Substitutions in a minibinder against a GNAT family N-acetyltransferase

The target is a GNAT family N-acetyltransferase from Actinomycetes. Its binding site spans a set of strands, their adjoining loops and nearby helices, and mixes aromatic side chains with acidic and basic ones.

Target sequence: MADWGLRPALLSDVEAVVELRAVVMRPDLERLGRYDEQRVRQRLRDAFEPEHTWTIEVGGAFAGCVALRPAEDAYWLEHFYLDPDLHGRGIGSAVMSRLLERCDRENAVVRLNVLQGSPARRLYERHGFTVEAEDPVDVFMVRGPATSDRGLLAEDDRGAQRGVGRHEHLS

Starting sequence of the 63-residue minibinder: GKFTEAEKKTVRLKIDRYPGLARELLELVGMTGLDDSEMKQKAFEWLDENKTFKEVVDLFSYA

Predicted structure:
């Protein structure tokens, strides 16, 4: 597994995140007929909140980002992008596990959405997310907090664990 | 027109996910001048009346 870390985002990170979003989301948006170079960038600029965002660093260099935005009864896990050249090394799964451990300590529900057809859906399913609602474009997923009372019922171990894969970003 | 219960659920999640959609909905239906703190609740109240029409459906068809 590559050496990675999380750093709290700064407003000055916005353009690096913007360009990464455009790269990461392009295949899914093109498949859905919705890719627009200006819109994909401006949507992130308008929504970027450094106070809820971390950058992902690999070898001390910018490699991605992820945000947990608090809402009324849940966090929204959003803007989860990783440099495509770093996919398949378990980094996305490791980042996900760390954030979800944090959410579990807070007894928090976590929500996200992915674009229909996105391979990222399988990553989230392996981390305990299930579909809450969907339409032709978006799949909304939700995960309840894991409890510390883990020993009362054994989890069915048929769940897939992928150490490598391309399901390491959010739409 | 009416949203189905499944469609209402998706629309509510979109409003919660995308900060500007409540304002856009309320402006589309003629309810302006509200504080930011009121917009989500007012949008949900409007949805509970289940009075959708084409322009509202179109609004929620774009992510």
């Amino acid at each position: 597994m590559a050496d990675w870390g999380l750093r709290p985002a700064l407003l000055s990170d916005v353009e690096a995140v913007v360009e990464l979003r455009a790269v990461v989301m392009r295949p899914d948006l093109e498949r859905l007929g919705r890719y627009d170079e200006q819109r994909v960038r401006q949507r992130l600029r308008d929504a970027f909140e450094p106070e809820h965002t971390w950058t992902i660093e690999v070898g001390g260099a910018f490699a991605g980002c992820v945000a947990l935005r608090p809402a009324e009864d849940a966090y929204w896990l959003e803007h989860f992008y990783l440099d495509p050249d770093l996919h398949g090394r378990g980094i996305g799964s490791a980042v996900m596990s760390r954030l979800l451990e944090r959410c579990d300590r807070e007894n928090a529900v976590v929500r996200l959405n992915v674009l229909q057809g996105s391979p990222a859906r399988r990553l989230y399913e392996r981390h305990g997310f299930t579909v809450e609602a969907e339409d032709p474009v978006d799949v909304f997923m939700v995960r309840g907090p894991a409890t510390s009372d883990r020993g009362l019922l054994a989890e069915d171990d048929r769940g897939a664990q992928r150490g490598v894969g391309r399901h390491e970003h959010l739409s | 027109g009416k949203f189905t219960e499944a469609e209402k659920k998706t629309v509510r999640l979109k409003i919660d996910r995308y900060p500007g959609l409540a304002r856009e909905l309320l402006e589309l239906v003629g309810m302006t001048g509200l504080d930011d703190s009121e917009m989500k609740q007012k949008a949900f109240e409007w949805l509970d009346e289940n009075k959708t029409f084409k322009e509202v459906v179109d609004l929620f068809s774009y992510a």

All structures here are computed, so every effect on binding is a prediction, not a measurement. Each candidate is made from, and compared with, the working design, meaning the best design up to that point.

According to the prediction, K9R with R17L makes the binder worse at holding the target. Both positions lie in the binder's first helix. Lys9 hydrogen bonds to the backbone of target Glu132 and rests against Glu132 and Ala133, whereas arginine keeps only the Ala133 contact. Leu17 still touches target Trp76 and Glu78 but lacks the salt bridge to Glu78 and the hydrogen bond to Asn113 that Arg17 makes. Either loss could contribute.

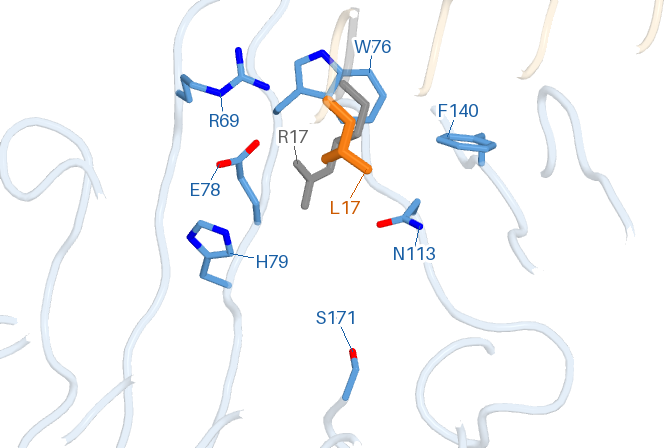
R17L with target Arg69, Trp76, Glu78 and Asn113; in close-ups the old side chain is gray, the new one orange and target residues blue. Here and below, any dashes link polar atoms that lie close in one sampled model; the description keeps to bonds found in a majority of the models.

R17K is evaluated next, and the predicted effect on binding is unfavorable. Lysine retains the charge and the hydrogen bond to target Asn113, but loses the Glu78 salt bridge, the Trp76 contact and a backbone hydrogen bond to Arg69. Binder Tyr18 also lets go of Asn113. Positive charge alone seems insufficient, perhaps because arginine's longer, flat-ended side chain can engage several partners at once.

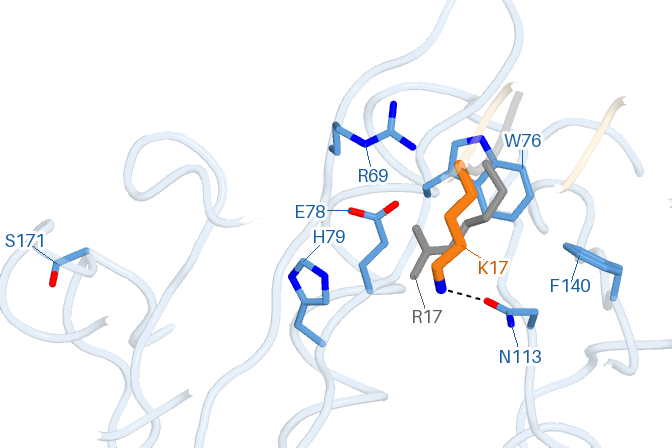
R17K with target Arg69, Trp76, Glu78 and Asn113.

Versus the working design, the R17M variant is probably the weaker binder. Methionine lies against target Trp76, Asn113 and Phe140 and preserves the backbone bond to Arg69. It cannot pair with Glu78, however, and the hydrogen bonds from binder positions 17 and 18 to Asn113 disappear. Nonpolar contact apparently does not compensate.

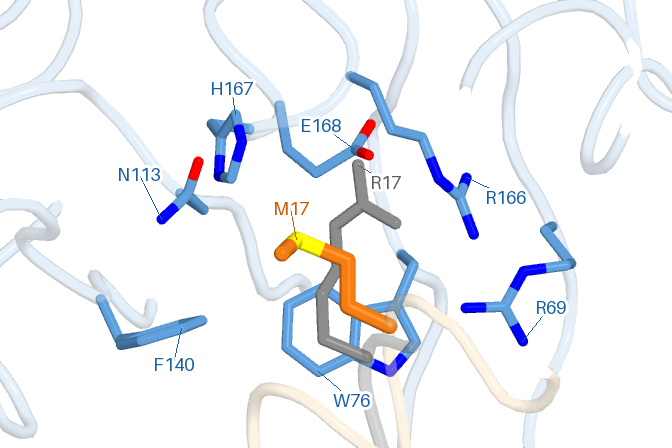
R17M with target Arg69, Trp76, Asn113 and Phe140.

The variant carrying T10H and A63L is predicted to bind much less strongly than the working design. Binder Thr10, in the first helix, sits against target Asp135 and Phe140, and the C-terminal Ala63 makes a backbone hydrogen bond to target Arg43. Both replacements are bulkier, but the variant cannot be placed reliably on the target, so contacts cannot say which is responsible.

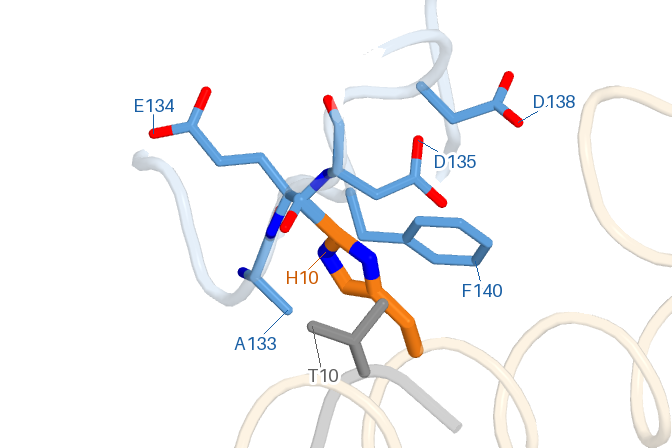
T10H with target Glu134, Asp135, Asp138 and Phe140.

If L13Y is engineered into this binder, the target is expected to find it a far looser partner. Leu13 projects from the first helix onto target Trp76, Glu132 and Phe140. With tyrosine, no dependable binding arrangement emerges. A plausible inference is that the space between the two aromatic rings accommodates leucine but not a longer, rigid side chain.

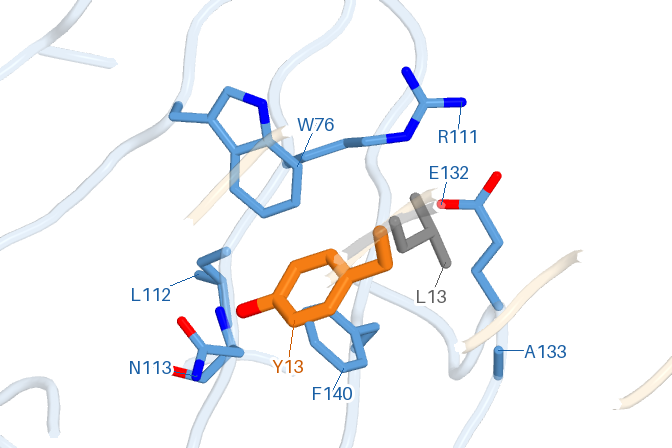
L13Y, laid onto the earlier design's pose, with target Trp76, Arg111, Glu132 and Phe140.

The prediction for A63Q is that it makes the binder better at holding the target. Glutamine keeps the terminal backbone bond to target Arg43 and adds contact with Leu115 and a hydrogen bond to Asp138, while binder Pro19 comes to rest on target Arg69. A longer polar side chain probably reaches partners that alanine cannot. A63Q enters the working design.

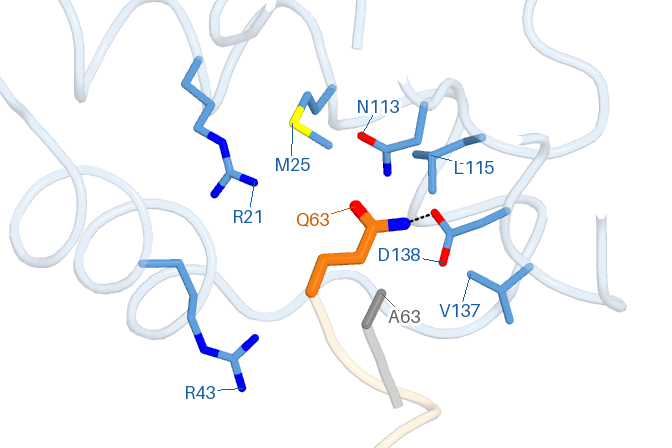
A63Q with target Arg43, Leu115 and Asp138.

For K14L with Y18N, the computed effect on binding is strongly unfavorable. In the working design, Lys14 of the first helix forms salt bridges with target Asp135 and Asp138 and touches Phe140; leucine retains only the Phe140 contact. In the following loop, Asn18 has no lasting partner, whereas Tyr18 hydrogen bonds to target Asn113. The binder shifts, and its Asp16 and Pro19 leave target Arg69. New contacts at binder Thr10 apparently fail to offset these losses, which cannot be assigned to one substitution.

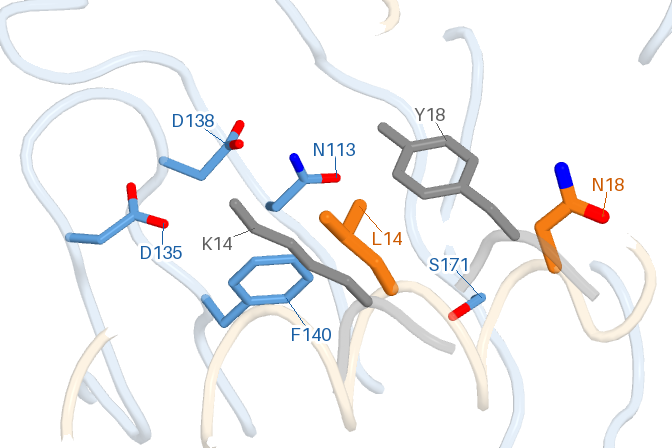
K14L and Y18N with target Asn113, Asp135, Asp138 and Phe140.

Relative to the working design, the variant with L13N and R17Q is probably a much weaker binder. Of the four target residues that Leu13 touches in this design, Trp76, Arg111, Glu132 and Phe140, the polar Asn13 keeps only Trp76. Gln17 hydrogen bonds to Asn113 but has no charge to offer Glu78. The binder moves, and its Lys9 leaves target Glu132 and approaches the like-charged Arg111. Both substitutions may loosen the first helix's hold.

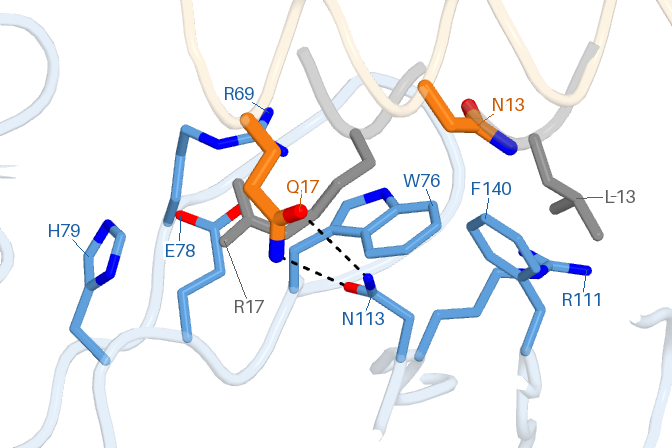
R17Q and L13N with target Trp76, Glu78, Arg111, Asn113 and Phe140.

With T4D and K51M, the binder is predicted to bind much more strongly than the working design. Both positions lie in binder loops, and neither makes lasting contact with the target before or after. Elsewhere, binder Arg17 gains contact with target Asn113 and Phe140, and binder Phe53 with Asp135, while a few other contacts lapse. These changes do not readily explain so large a gain; an effect on the binder's own fold or its more negative charge is possible. Both substitutions are carried forward, with neither credited individually.

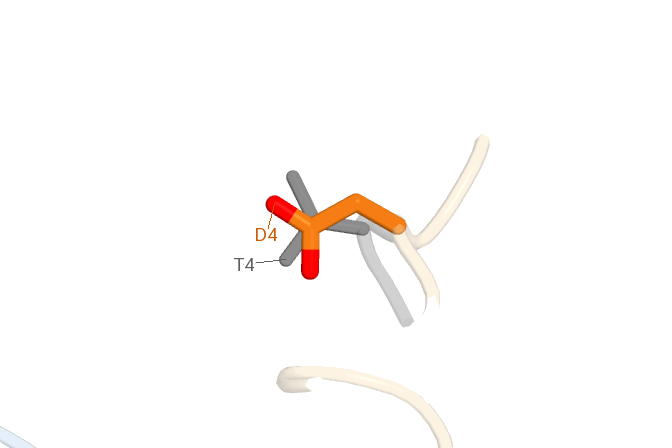
T4D, with no target residue near enough to be drawn.

Introducing L13V and R17N is expected to give the target a far looser partner. The shorter Val13 reaches target Phe140 but no longer Trp76 or Glu132. Asn17 touches both aromatic rings yet loses arginine's bonds to Glu78, Asn113 and Arg69. Shortening two side chains on the same helical face probably leaves this surface poorly filled.

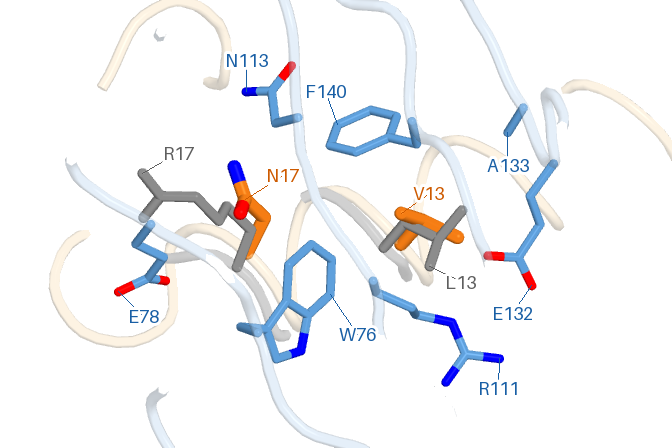
R17N and L13V with target Trp76, Glu78, Asn113, Glu132 and Phe140.

According to the prediction, R17Q with K40G makes the binder much worse at holding the target. Gln17 engages only target Asn113, giving up Arg69, Trp76, Glu78 and Phe140. Lys40, in the binder's third helix, merely grazes target Glu72, and glycine makes no lasting contact. The losses at position 17 are the more visible cause, although glycine could also destabilize its helix.

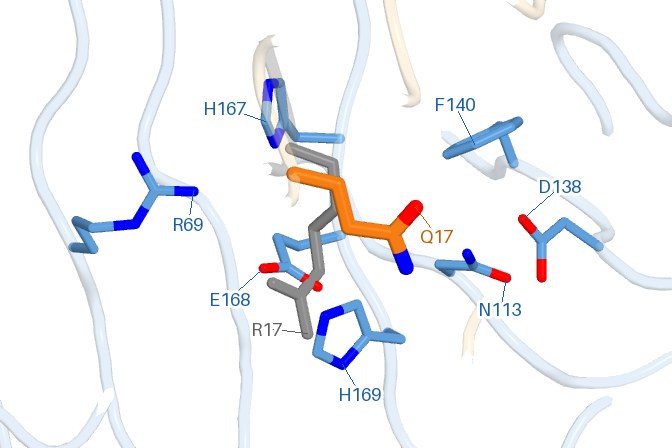
R17Q with target Arg69, Asn113 and Phe140.

D58N is assessed for its effect on binding, and the predicted effect is roughly neutral. This residue in the binder's fourth helix hydrogen bonds to target Arg34 through its backbone, as asparagine also does, which may explain why removing the charge matters little. The working design keeps Asp58.

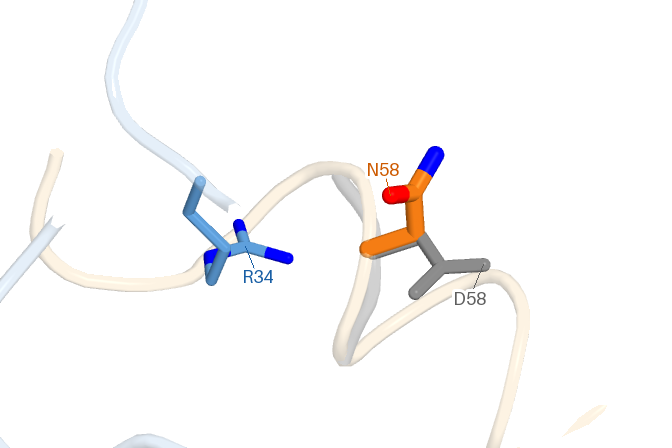
D58N with target Arg34.

Versus the current working design, which carries three substitutions, R17M probably gives a much weaker binder. Methionine reproduces arginine's packing against target Trp76, Glu78, Asn113 and Phe140, along with the backbone bond to Arg69. It lacks the Glu78 salt bridge and the Asn113 hydrogen bond, and binder Gln63 loses a hydrogen bond it now makes to target Arg34. With packing preserved, the comparison points to the importance of arginine's charged tip.

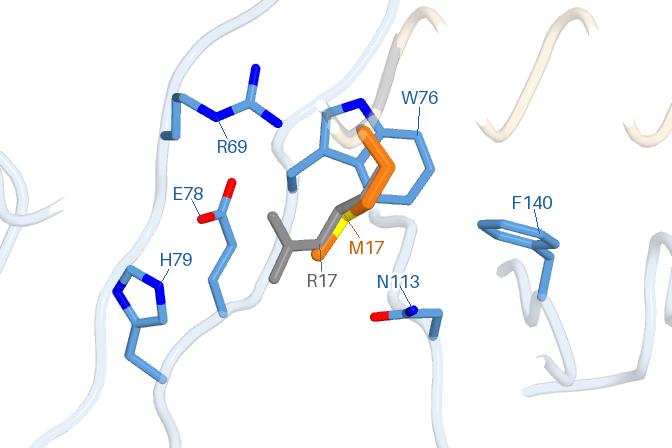
R17M with target Arg69, Trp76, Glu78, Asn113 and Phe140.

The Y62F variant is predicted to bind about as strongly as the working design. Tyr62, in the binder's C-terminal loop, lies against target Met25, Asn113 and Leu115 and hydrogen bonds to Tyr81. Phenylalanine loses the Tyr81 bond and the Asn113 contact, but keeps Met25, Leu115 and a backbone bond to Asp138, and adds Val114 and the target's C-terminal residues. The ring seems to matter more than the hydroxyl. Tyr62 is retained.

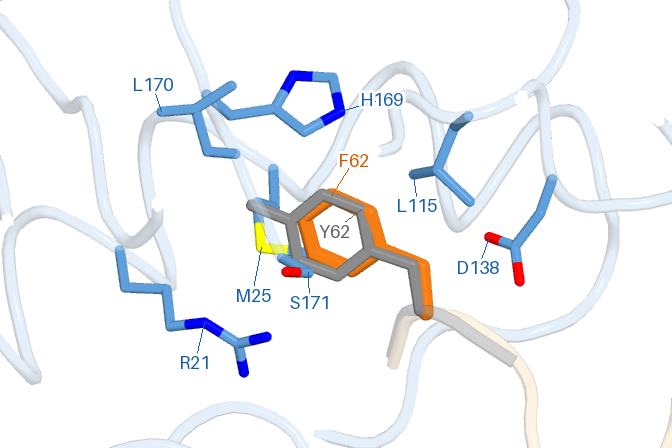
Y62F with target Met25, Leu115, Asp138 and His169.

If P19W and S61Y are built in together, the target is expected to find the binder a looser partner. Pro19, at the start of the second helix, rests on target Arg69, whereas tryptophan finds no stable contact. Ser61 touches target Val137 and bonds to Arg43 through its backbone; tyrosine exchanges these for contact with Arg34. Neighboring binder Tyr62 loses target Met25, Tyr81 and Leu115, suggesting that the added bulk disturbs the C-terminal loop, although the two effects are not separated.

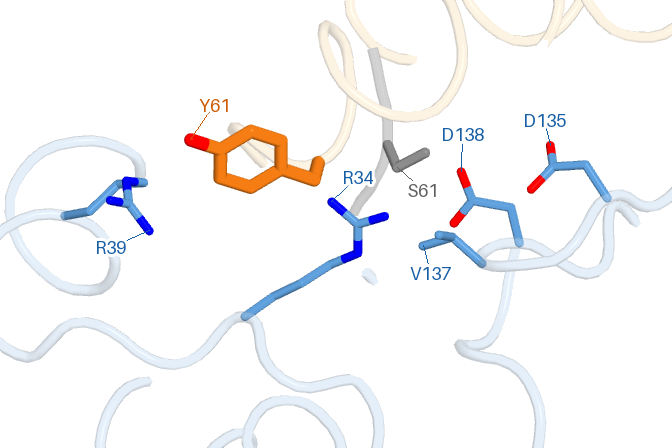
S61Y with target Arg34, Arg39 and Val137.

In the prediction, L21R leaves the binder essentially no better or worse at holding the target. Leu21, in the second helix, only brushes target Arg43. Arginine puts a like charge near that residue, apparently at little cost, perhaps because the position is peripheral. The substitution is not adopted.

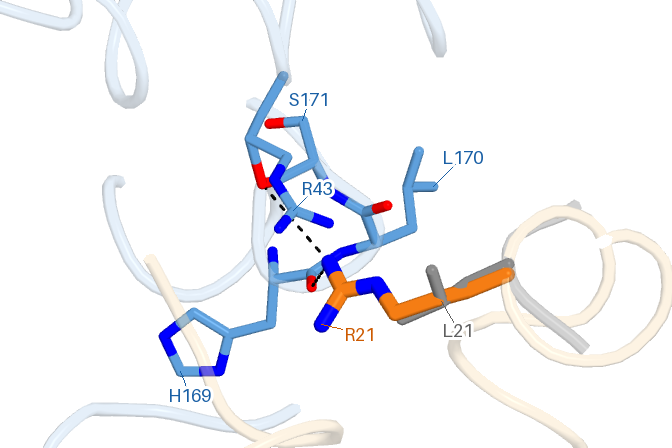
L21R with target Arg43.

R17L is evaluated on its own, and the predicted effect on binding is strongly unfavorable. Leucine touches target Trp76, Asn113 and Phe140 and keeps the backbone bond to Arg69, but loses Glu78 altogether. Neither it nor binder Tyr18 hydrogen bonds to Asn113. Like every other replacement tried here, it lacks the Glu78 salt bridge, the likeliest common explanation.

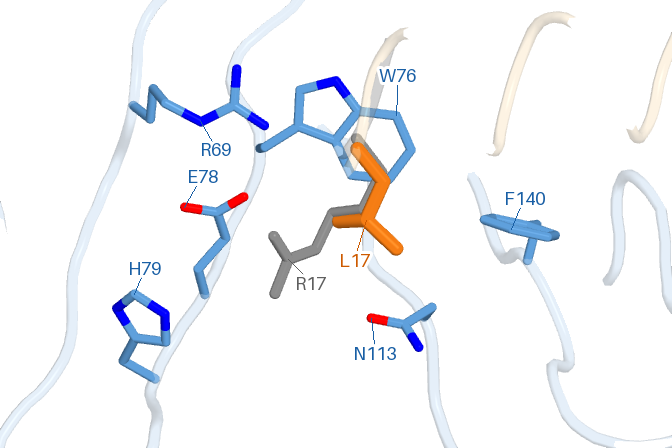
R17L with target Arg69, Trp76, Glu78, Asn113 and Phe140.

The best design overall carries T4D, K51M and A63Q. It is predicted to bind much more strongly than the starting design, and its interface is modeled with confidence.

Final sequence: GKFDEAEKKTVRLKIDRYPGLARELLELVGMTGLDDSEMKQKAFEWLDENMTFKEVVDLFSYQ

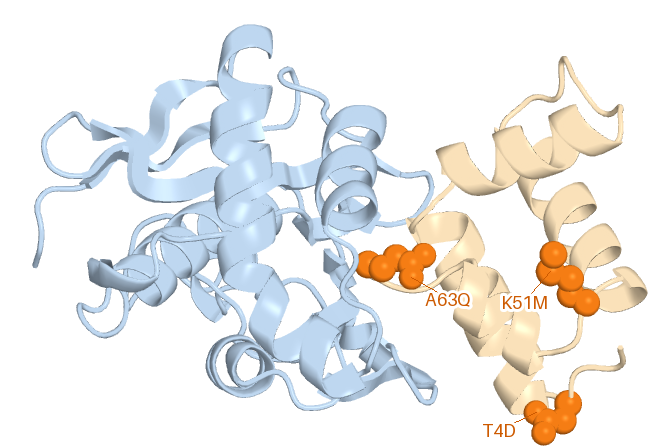
The whole final complex, with the target pale blue, the binder pale orange and side chains that differ from the start as orange spheres.

For this target, the predictions favor an interface carried by the binder's first helix. Position 17 calls for arginine, which pairs with target Glu78, hydrogen bonds to Asn113 and lies against Trp76 and Phe140; lysine, methionine and leucine each fare worse alone. Position 13 suits leucine, a medium-sized nonpolar side chain spanning those two rings. Binder Lys14 against target Asp135 and Asp138, Lys9 against Glu132, Thr10 against Asp135 and Tyr18 against Asn113 are worth keeping, although each is changed only in combination.

At the binder's C-terminus, the predictions favor an aromatic ring at position 62, against target Met25 and Leu115, and glutamine at 63, which in the final model bonds to target Arg34 and touches Arg39 and Arg43. Away from the interface, binder Asp4 and Met51 are favored as a pair, while positions 21 and 58 tolerate the charge changes tried. The changes to avoid are removing Arg17, placing tyrosine at 13 and, on the weaker evidence of paired substitutions, shortening Leu13 or adding bulk at positions 10, 19 and 61.